# Designing a minibinder for an LGFP repeat-containing protein

The target is an LGFP repeat-containing protein from Actinomycetes, possibly a single domain of it.

Target sequence: GYGVPTTNELATPDRVGRYNHFSGGASIYWTPTTGAHAVQGRIRDLWAQLGWETGSLGYPTSDEKATADGEGRQNTFSNGAVVWAPAGGAHAVVGSIYKRYAELGGVASKLGYPTSNEVAATGGRASTFQHGKITWNATTGKTTVTYK

Starting binder sequence: MKRKLKKSTIELLFKNKNGKIDRVKETLFGYSDESDEEIEERNRRIFRKLIKKHPKAFEEMSEEDKEEVFQLAFNIMKSQ

Folding the sequences together gives this model.
């Protein structure tokens, strides 16, 4: 093994002396069926953190665009969306919770912006939003919206 | 008077019909004292060289697909 000193100095062996500051950097994902879609900034960071196309979000299905209220940014993906708010940052909404959120109007809904990624909850999954939450029950497949 | 640089490093990810992902990386750029035409010409040359360097990554793309990717990357760079 290569047991070297600090993990927090990770400009490191797998990057062969290249150091990329991706100021304005982006990923463009292309397939024959989707065409090209760009993901950038904090949304790209979260997509990468969640495993790119093999993770819970899947692959991008839209370019980045302004949210309905004009204050944030979002990309849609095959299994969800990432929504970025200036104050709260980027959060992913996936699966059945995303479907329900989109049906309600997404950012324009009473829920507002997501404030968490999807997390485990008793009996299923949950996502939190500025004005409520959506839970998904793994046994029934049902989502429940709770406003605050 | 100091010219201002706009640049963007773009990672291109291609999922071919066999499900394999290819990754290529390139930097597009322009300077504030250049015309739009000069900036576009430079970046089209960069993109053509990228295609020649990675023929397998681009082999499933039509000329329209390549143009779509270029315009998307170029517009990201210009927005910097």
């Amino acid at each position: 093994g290569y047991g070297v000193p600090t993990t927090n100095e990770l400009a490191t062996p797998d990057r062969v002396g290249r150091y990329n500051h991706f100021s304005g950097g982006a990923s463009i994902y292309w397939t024959p069926t989707t065409g090209a879609h760009a993901v950038q900034g904090r949304i790209r960071d979260l997509w990468a953190q969640l495993g790119w196309e093999t993770g819970s979000l899947g692959y991008p299905t839209s370019d980045e665009k302004a949210t309905a209220d004009g204050e944030g940014r979002q990309n849609t993906f095959s299994n969800g969306a990432v929504v970025w708010a200036p104050a709260g940052g980027a959060h992913a909404v996936v699966g059945s919770i995303y479907k329900r959120y989109a049906e309600l109007g997404g950012v324009a809904s009473k829920l507002g912006y997501p404030t968490s990624n999807e997390v485990a909850a008793t009996g299923g999954r949950a996502s939190t939003f500025q004005h409520g939450k959506i839970t998904w029950n793994a046994t029934t497949g049902k989502t429940t919206v709770t406003y605050k | 008077m100091k010219r201002k640089l706009k640049k963007s490093t773009i990672e291109l990810l291609f999922k071919n019909k066999n499900g394999k992902i290819d990754r290529v990386k390139e930097t597009l750029f322009g300077y504030s004292d250049e015309s739009d035409e000069e900036i576009e010409e430079r970046n089209r040359r960069i993109f053509r060289k990228l295609i020649k360097k990675h023929p397998k990554a681009f082999e499933e793309m039509s000329e329209e697909d390549k143009e779509e990717v270029f315009q998307l990357a170029f517009n990201i760079m210009k927005s910097q």

All structures and outcomes here are computed rather than measured, so real binding may differ.

## Step 1

Problem: The starting binder, our first incumbent (best design so far), receives Ile21→Tyr, Arg23→Val and Leu72→Arg. Ile21 touches target Glu53, Arg23 grazes target Trp52 and Glu53, and Leu72 rests on target Ile28, Ala36, His37 and Ala38. Do these edits tend to improve or spoil predicted binding?

Solution: They spoil it badly, leaving no reliable modelled complex. Arginine's charge may suit Leu72's largely nonpolar patch poorly, though any of the edits could contribute.

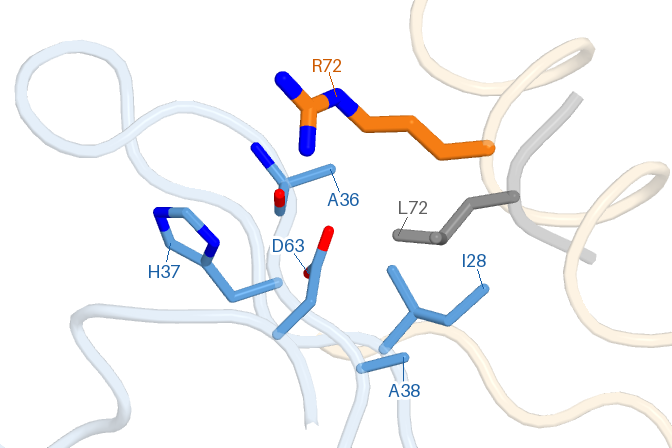
Leu72→Arg overlaid on the earlier pose near target Ile28, Ala36 and His37, with the old side chain gray, the new orange and target residues blue. Throughout, dashed lines are the polar contacts of just the one model drawn; the text follows the consensus of the predictions, so the two can differ.

## Step 2

Problem: Binder Glu11 forms a salt bridge with target Arg44, Leu13 touches target Ser27 and Tyr29, and Glu60 meets target Trp30. True or false: Glu11→Gln, Leu13→Met and Glu60→Gln would cost predicted binding.

Solution: False; predicted binding improves, and this becomes the incumbent. Gln11 trades the salt bridge for a hydrogen bond to Ser27, Met13 reaches target Tyr29, Trp47 and Trp52, and Gln60 stays on Trp30. Positions 11 and 13 keep their backbone hydrogen bonds to the target strand running from Ala26 to Trp30. A closer fit along that strand may help, but no edit is isolated.

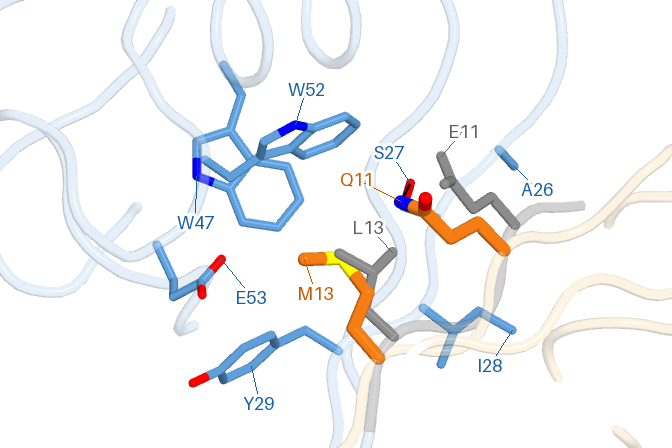
Leu13→Met and Glu11→Gln with target Ser27, Tyr29, Trp47 and Trp52.

## Step 3

Problem: Binder Gln11 hydrogen-bonds to target Ser27, while Gln60 and Glu68 touch target Trp30 and Ala36, respectively. After Gln11→Phe, Gln60→Asn and Glu68→Ile, is binding predicted to be more or less avid?

Solution: Far less avid, it seems, and the placement becomes uncertain. Phenylalanine cannot make glutamine's side-chain hydrogen bond, which may be part of the cause.

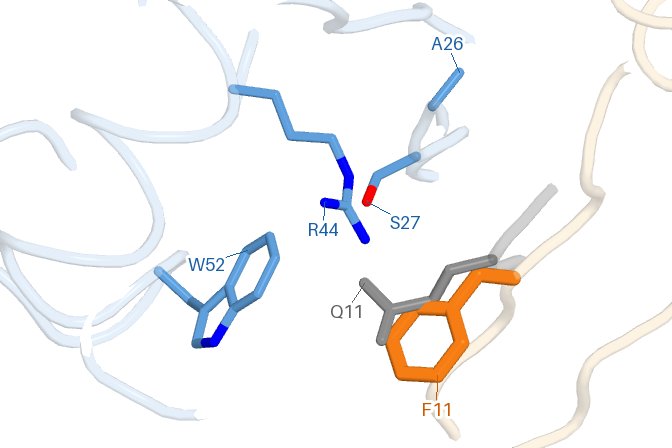
Gln11→Phe overlaid on the earlier pose near target Ser27 and Arg44.

## Step 4

Problem: Binder Leu12 lies against target Ile28, and Glu68 against target Ala36. Characterise the predicted outcome of Leu12→Glu with Glu68→Lys.

Solution: Severely impaired binding, with no dependable modelled arrangement. Burying a carboxylate against Ile28 would be costly, though the charge reversal at 68 may also matter.

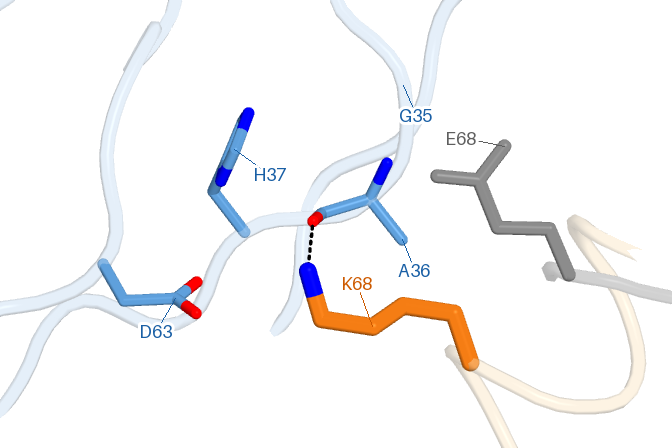
Glu68→Lys near target Ala36, His37 and Asp63.

## Step 5

Problem: The edits are Asp65→Thr and Leu72→Gln. Binder Asp65 touches target Trp30, and Leu72 covers target Ile28 and Ala36 through Ala38. Does predicted binding improve or suffer?

Solution: It suffers. Thr65 still meets Trp30, but Gln72 exchanges leucine's packing for a hydrogen bond to Ala36's backbone. Binder Glu68 also leaves Ala36, and binder Ile76 leaves Ile28. The polar bond probably cannot repay the lost nonpolar contact.

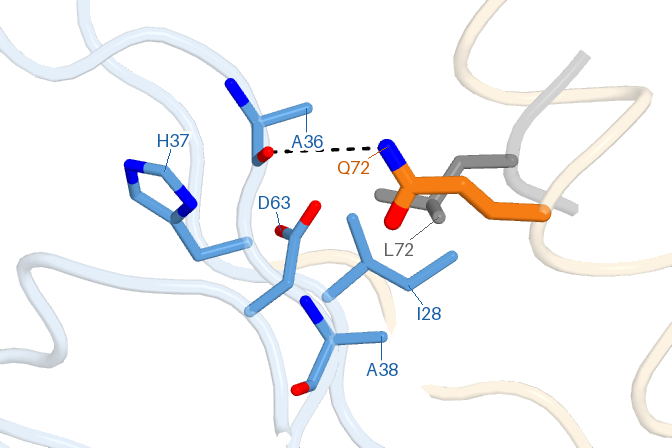
Leu72→Gln with target Ile28, Ala36, His37 and Ala38.

## Step 6

Problem: Binder Asp65 contacts target Trp30, and Ile76 contacts target Ala26, Ile28 and Gln40. True or false: Asp65→Val with Ile76→His would cost predicted binding.

Solution: True, the model expects a loss. Val65 stays on Trp30. His76 hydrogen-bonds to Gln40 and reaches target Gly25 but leaves Ile28, which binder Val69 now touches. Binder Phe14 and Glu68 lose their contacts with Trp30 and target Ala36. Looser packing may outweigh the new bond.

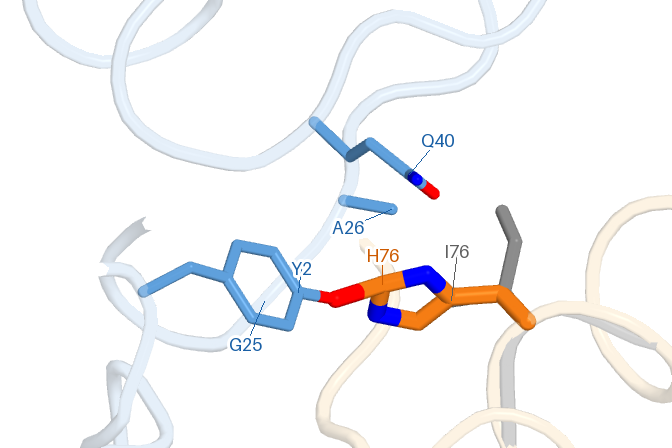
Ile76→His near target Gly25, Ala26 and Gln40, with the old binder overlaid on the new pose.

## Step 7

Problem: Binder Leu12 touches target Ile28, Asp65 touches target Trp30, and Val69 skims both, plus target Ala36. After Leu12→Ile, Asp65→Phe and Val69→Thr, is predicted binding more or less avid?

Solution: Much less avid, apparently; the model finds no convincing fit. Phe65 might crowd Trp30, or Thr69 might make a nonpolar surface too polar.

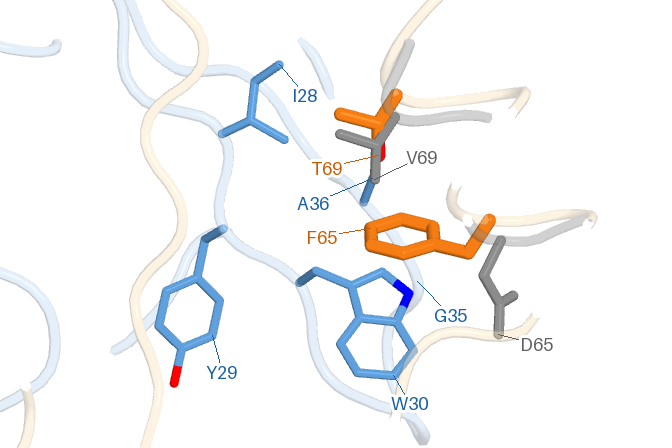
Asp65→Phe and Val69→Thr overlaid on the earlier pose near target Ile28, Trp30 and Ala36.

## Step 8

Problem: Binder Lys15 makes a backbone hydrogen bond with target Trp30 and touches target Thr31, while binder Glu26 has no steady target contact. Characterise the predicted outcome of Lys15→Gln with Glu26→Ile.

Solution: Improved binding is expected, and both edits enter the incumbent. Gln15 keeps those contacts and adds target Pro32, and binder Ile10 gains target Ala26 and Ser27. Ile26 remains off the interface but might steady the binder's second strand, since isoleucine favors strands. Either edit could be responsible.

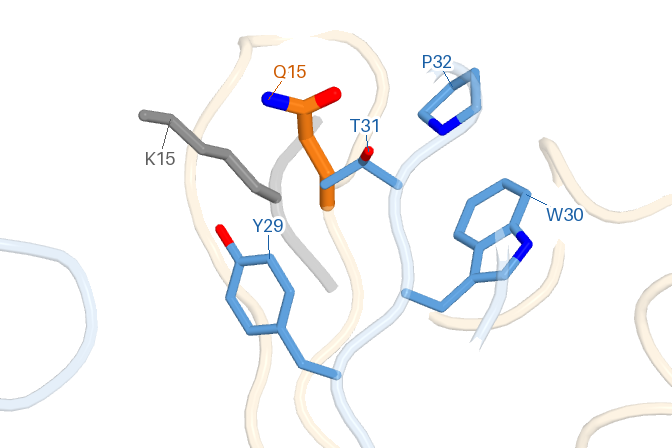
Lys15→Gln with target Trp30, Thr31 and Pro32.

## Step 9

Problem: The edits are Gln15→Ile, Met61→Leu and Ala73→Ile. Binder Gln15 lies along target Trp30 through Pro32, Met61 touches Trp30, and Ala73 brushes target Ile28. Do they improve or spoil predicted binding?

Solution: They spoil it heavily, and no trustworthy complex emerges. Branched side chains may fit poorly in place of flexible or small ones, but the culprit is unresolved.

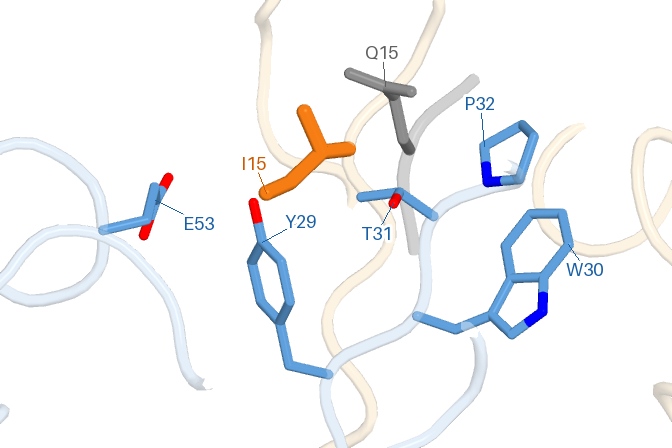
Gln15→Ile overlaid on the earlier pose near target Trp30, Thr31 and Pro32.

## Step 10

Problem: Binder Gln11 hydrogen-bonds to target Ser27, and Met61 leans on target Trp30. True or false: Gln11→Ile with Met61→Phe would cost predicted binding.

Solution: True, and the predicted loss is large. Ile11 keeps its backbone bonds but loses Ser27, while Phe61 stays on Trp30. The binder shifts: its Asp65 gains a hydrogen bond to Trp30, but its Gln15 leaves target Thr31 and Pro32, and its Ile76 leaves target Ile28. Position 11 may need a polar tip.

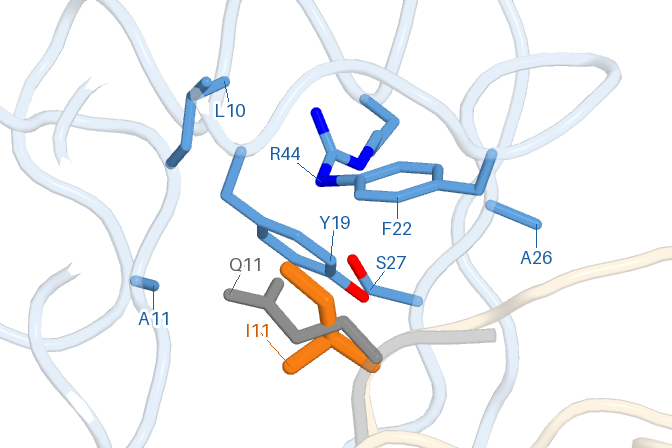
Gln11→Ile near target Ala26, Ser27 and Arg44, with the old binder overlaid on the new pose.

## Step 11

Problem: Binder Leu5 has no lasting target contact, Ile10 touches target Ala26 through Ile28, and Leu72 touches target Ile28, Ala36 and His37. After Leu5→Trp, Ile10→Met and Leu72→Phe, is predicted binding more or less avid?

Solution: Less avid, it seems. Trp5 stays clear of the target, Met10 only grazes Ala26, and Phe72 exchanges His37 for target Ala38 and Asp63 as the binder moves. Lost packing at 10 or extra bulk at 72 could explain this.

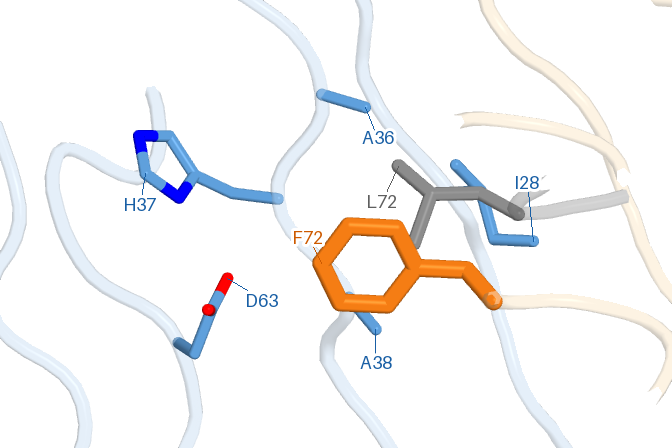
Leu72→Phe with target Ile28, Ala36, Ala38 and Asp63.

## Step 12

Problem: Binder Gln15 contacts target Trp30 through Pro32, and Met61 contacts Trp30. Characterise the predicted outcome of Gln15→Ile with Met61→Pro.

Solution: Greatly impaired binding is predicted, with no settled placement. Ile15 recurs from step 9, which casts suspicion on it, but both variants also change Met61, and proline could distort that binder loop.

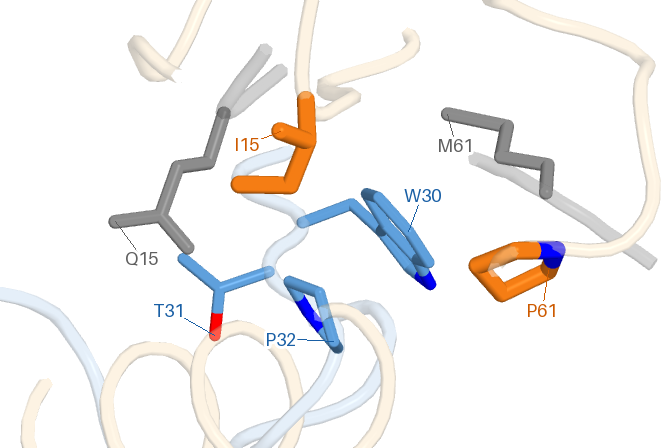
Gln15→Ile and Met61→Pro overlaid on the earlier pose near target Trp30, Thr31 and Pro32.

## Step 13

Problem: The edits are Gln15→Lys, Ile21→Lys and Met61→Phe. Binder Gln15 contacts target Trp30 through Pro32, Ile21 touches target Tyr29 and Glu53, and Met61 touches Trp30. Does predicted binding improve or suffer?

Solution: It seems to do neither, so the incumbent stays. In a shifted pose, Lys15 merely skims Tyr29, Lys21 takes over binder Arg23's salt bridge to Glu53, and Phe61 stays on Trp30. Binder Gln11 loses target Ser27, while binder Asp65 and Glu68 gain hydrogen bonds to Trp30 and target Ala36, perhaps compensating. Phe61 is tolerated here, which points toward Ile11 as the trouble in step 10.

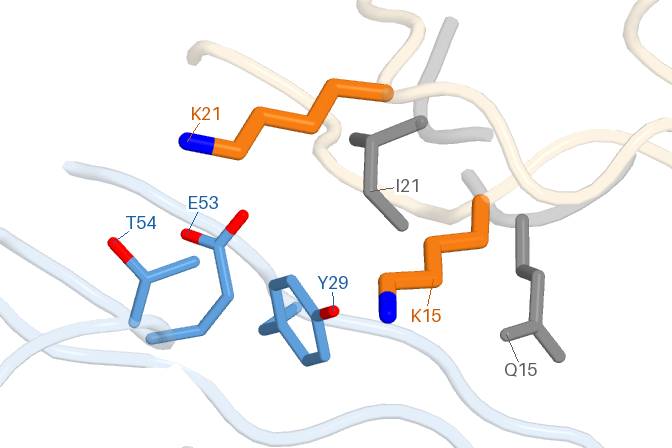
Gln15→Lys and Ile21→Lys near target Tyr29 and Glu53, with the old binder overlaid on the new pose.

## Step 14

Problem: Binder Ile10 covers target Ala26 through Ile28, Arg23 pairs with target Glu53, and Met61 touches target Trp30. True or false: Ile10→Val, Arg23→Ile and Met61→Leu would cost predicted binding.

Solution: True; predicted binding falls sharply, and the docking becomes unreliable. Isoleucine cannot form the salt bridge and valine offers less packing surface, so several losses may combine.

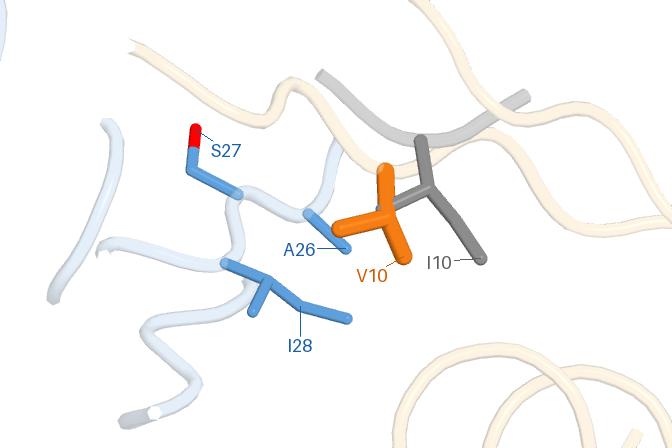
Ile10→Val overlaid on the earlier pose near target Ala26, Ser27 and Ile28.

## Step 15

Problem: Binder Ile10 sits against target Ala26 through Ile28, and Ile21 against target Tyr29 and Glu53. After Ile10→Tyr and Ile21→Leu, is predicted binding more or less avid?

Solution: Far less avid, it appears, with no credible complex. Position 21 accepts lysine in step 13, so tyrosine's bulk at 10 is the likelier, though unproven, cause.

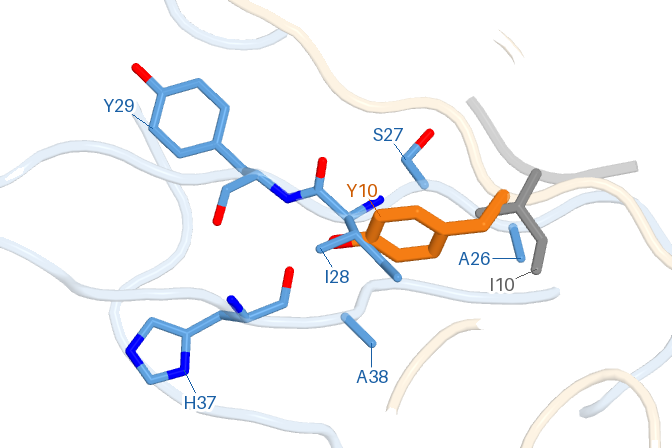
Ile10→Tyr overlaid on the earlier pose near target Ala26, Ser27 and Ile28.

## Step 16

Problem: Binder Met13 makes backbone hydrogen bonds with target Ile28 and Trp30 and touches target Tyr29, Trp47 and Trp52. Binder Phe14 rests on Trp30. Characterise the predicted outcome of Met13→Gly with Phe14→Leu.

Solution: Essentially unchanged binding is expected, and the incumbent stays. The pose shifts, Gly13 retains only the backbone bonds, and Leu14 just brushes Trp30. Strand pairing apparently matters more here than side-chain packing, which cautions against crediting Met13 for step 2.

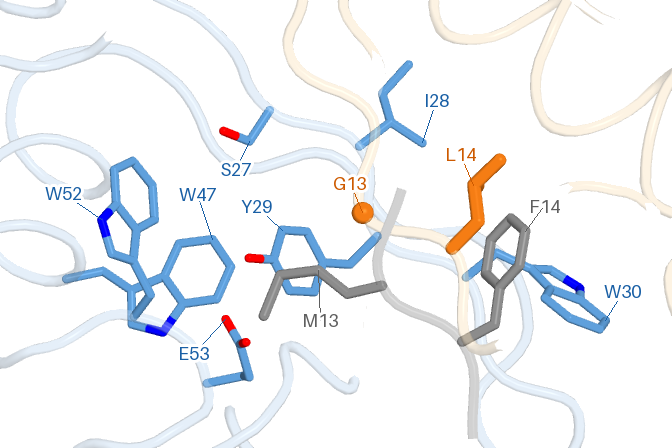
Met13→Gly and Phe14→Leu with target Tyr29, Trp30, Trp47 and Trp52.

## Step 17

Problem: The edits are Lys2→His, Leu5→Asn and Gln11→Arg. Binder Lys2 and Leu5 have no steady target contacts, while Gln11 bonds to target Ala26, Ser27 and Ile28. Do the edits improve or spoil predicted binding?

Solution: They spoil it greatly, leaving the binder's position uncertain. Arg11, the only interface edit, might be repelled by target Arg44, although the other edits could disturb the fold.

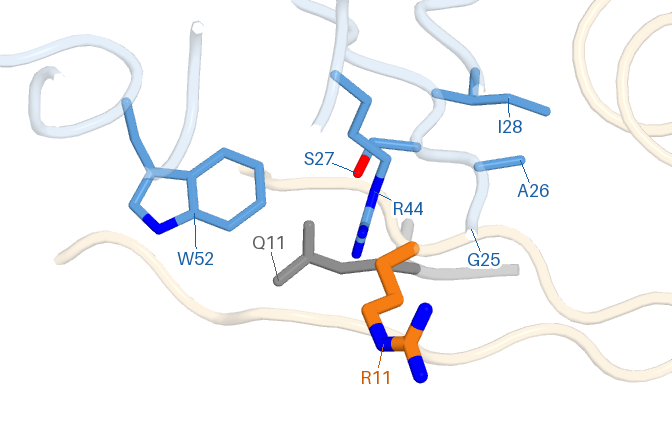
Gln11→Arg overlaid on the earlier pose near target Ser27 and Arg44.

## The best design and what the target wants

The incumbent from step 8 is best overall, carrying Glu11→Gln, Leu13→Met, Lys15→Gln, Glu26→Ile and Glu60→Gln. It is predicted to bind far better than the start, with a confidently modelled interface.

Final binder sequence: MKRKLKKSTIQLMFQNKNGKIDRVKITLFGYSDESDEEIEERNRRIFRKLIKKHPKAFEQMSEEDKEEVFQLAFNIMKSQ

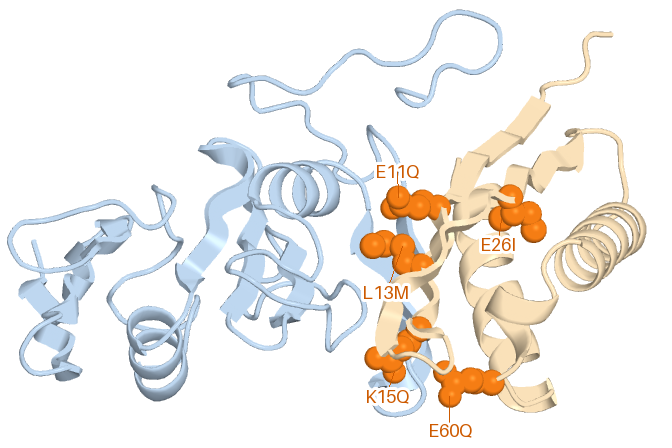
The final complex, with the target pale blue, the binder pale orange and side chains that differ from the start as orange spheres.

The predictions favor a binder strand that pairs through positions 11, 13 and 15 with target Ala26, Ile28 and Trp30. Along it, they favor isoleucine at 10, leucine at 12 and glutamine at 11 and probably 15, while the side chains at 13 and 14 look more forgiving.

Beside that strand, medium-sized aliphatic residues at binder 72 and 76 suit the patch around target Ile28 and Ala36. Binder Gln60, Met61 and Asp65 flank target Trp30, and a positive side chain at binder 23 or 21 pairs with target Glu53.

Because edits always come in groups, the warnings are inferences. The predictions discourage charged or polar residues against Ile28, resizing binder positions 10 or 72, nonpolar or positive residues at 11, isoleucine at 15, and leaving target Glu53 without a positive partner.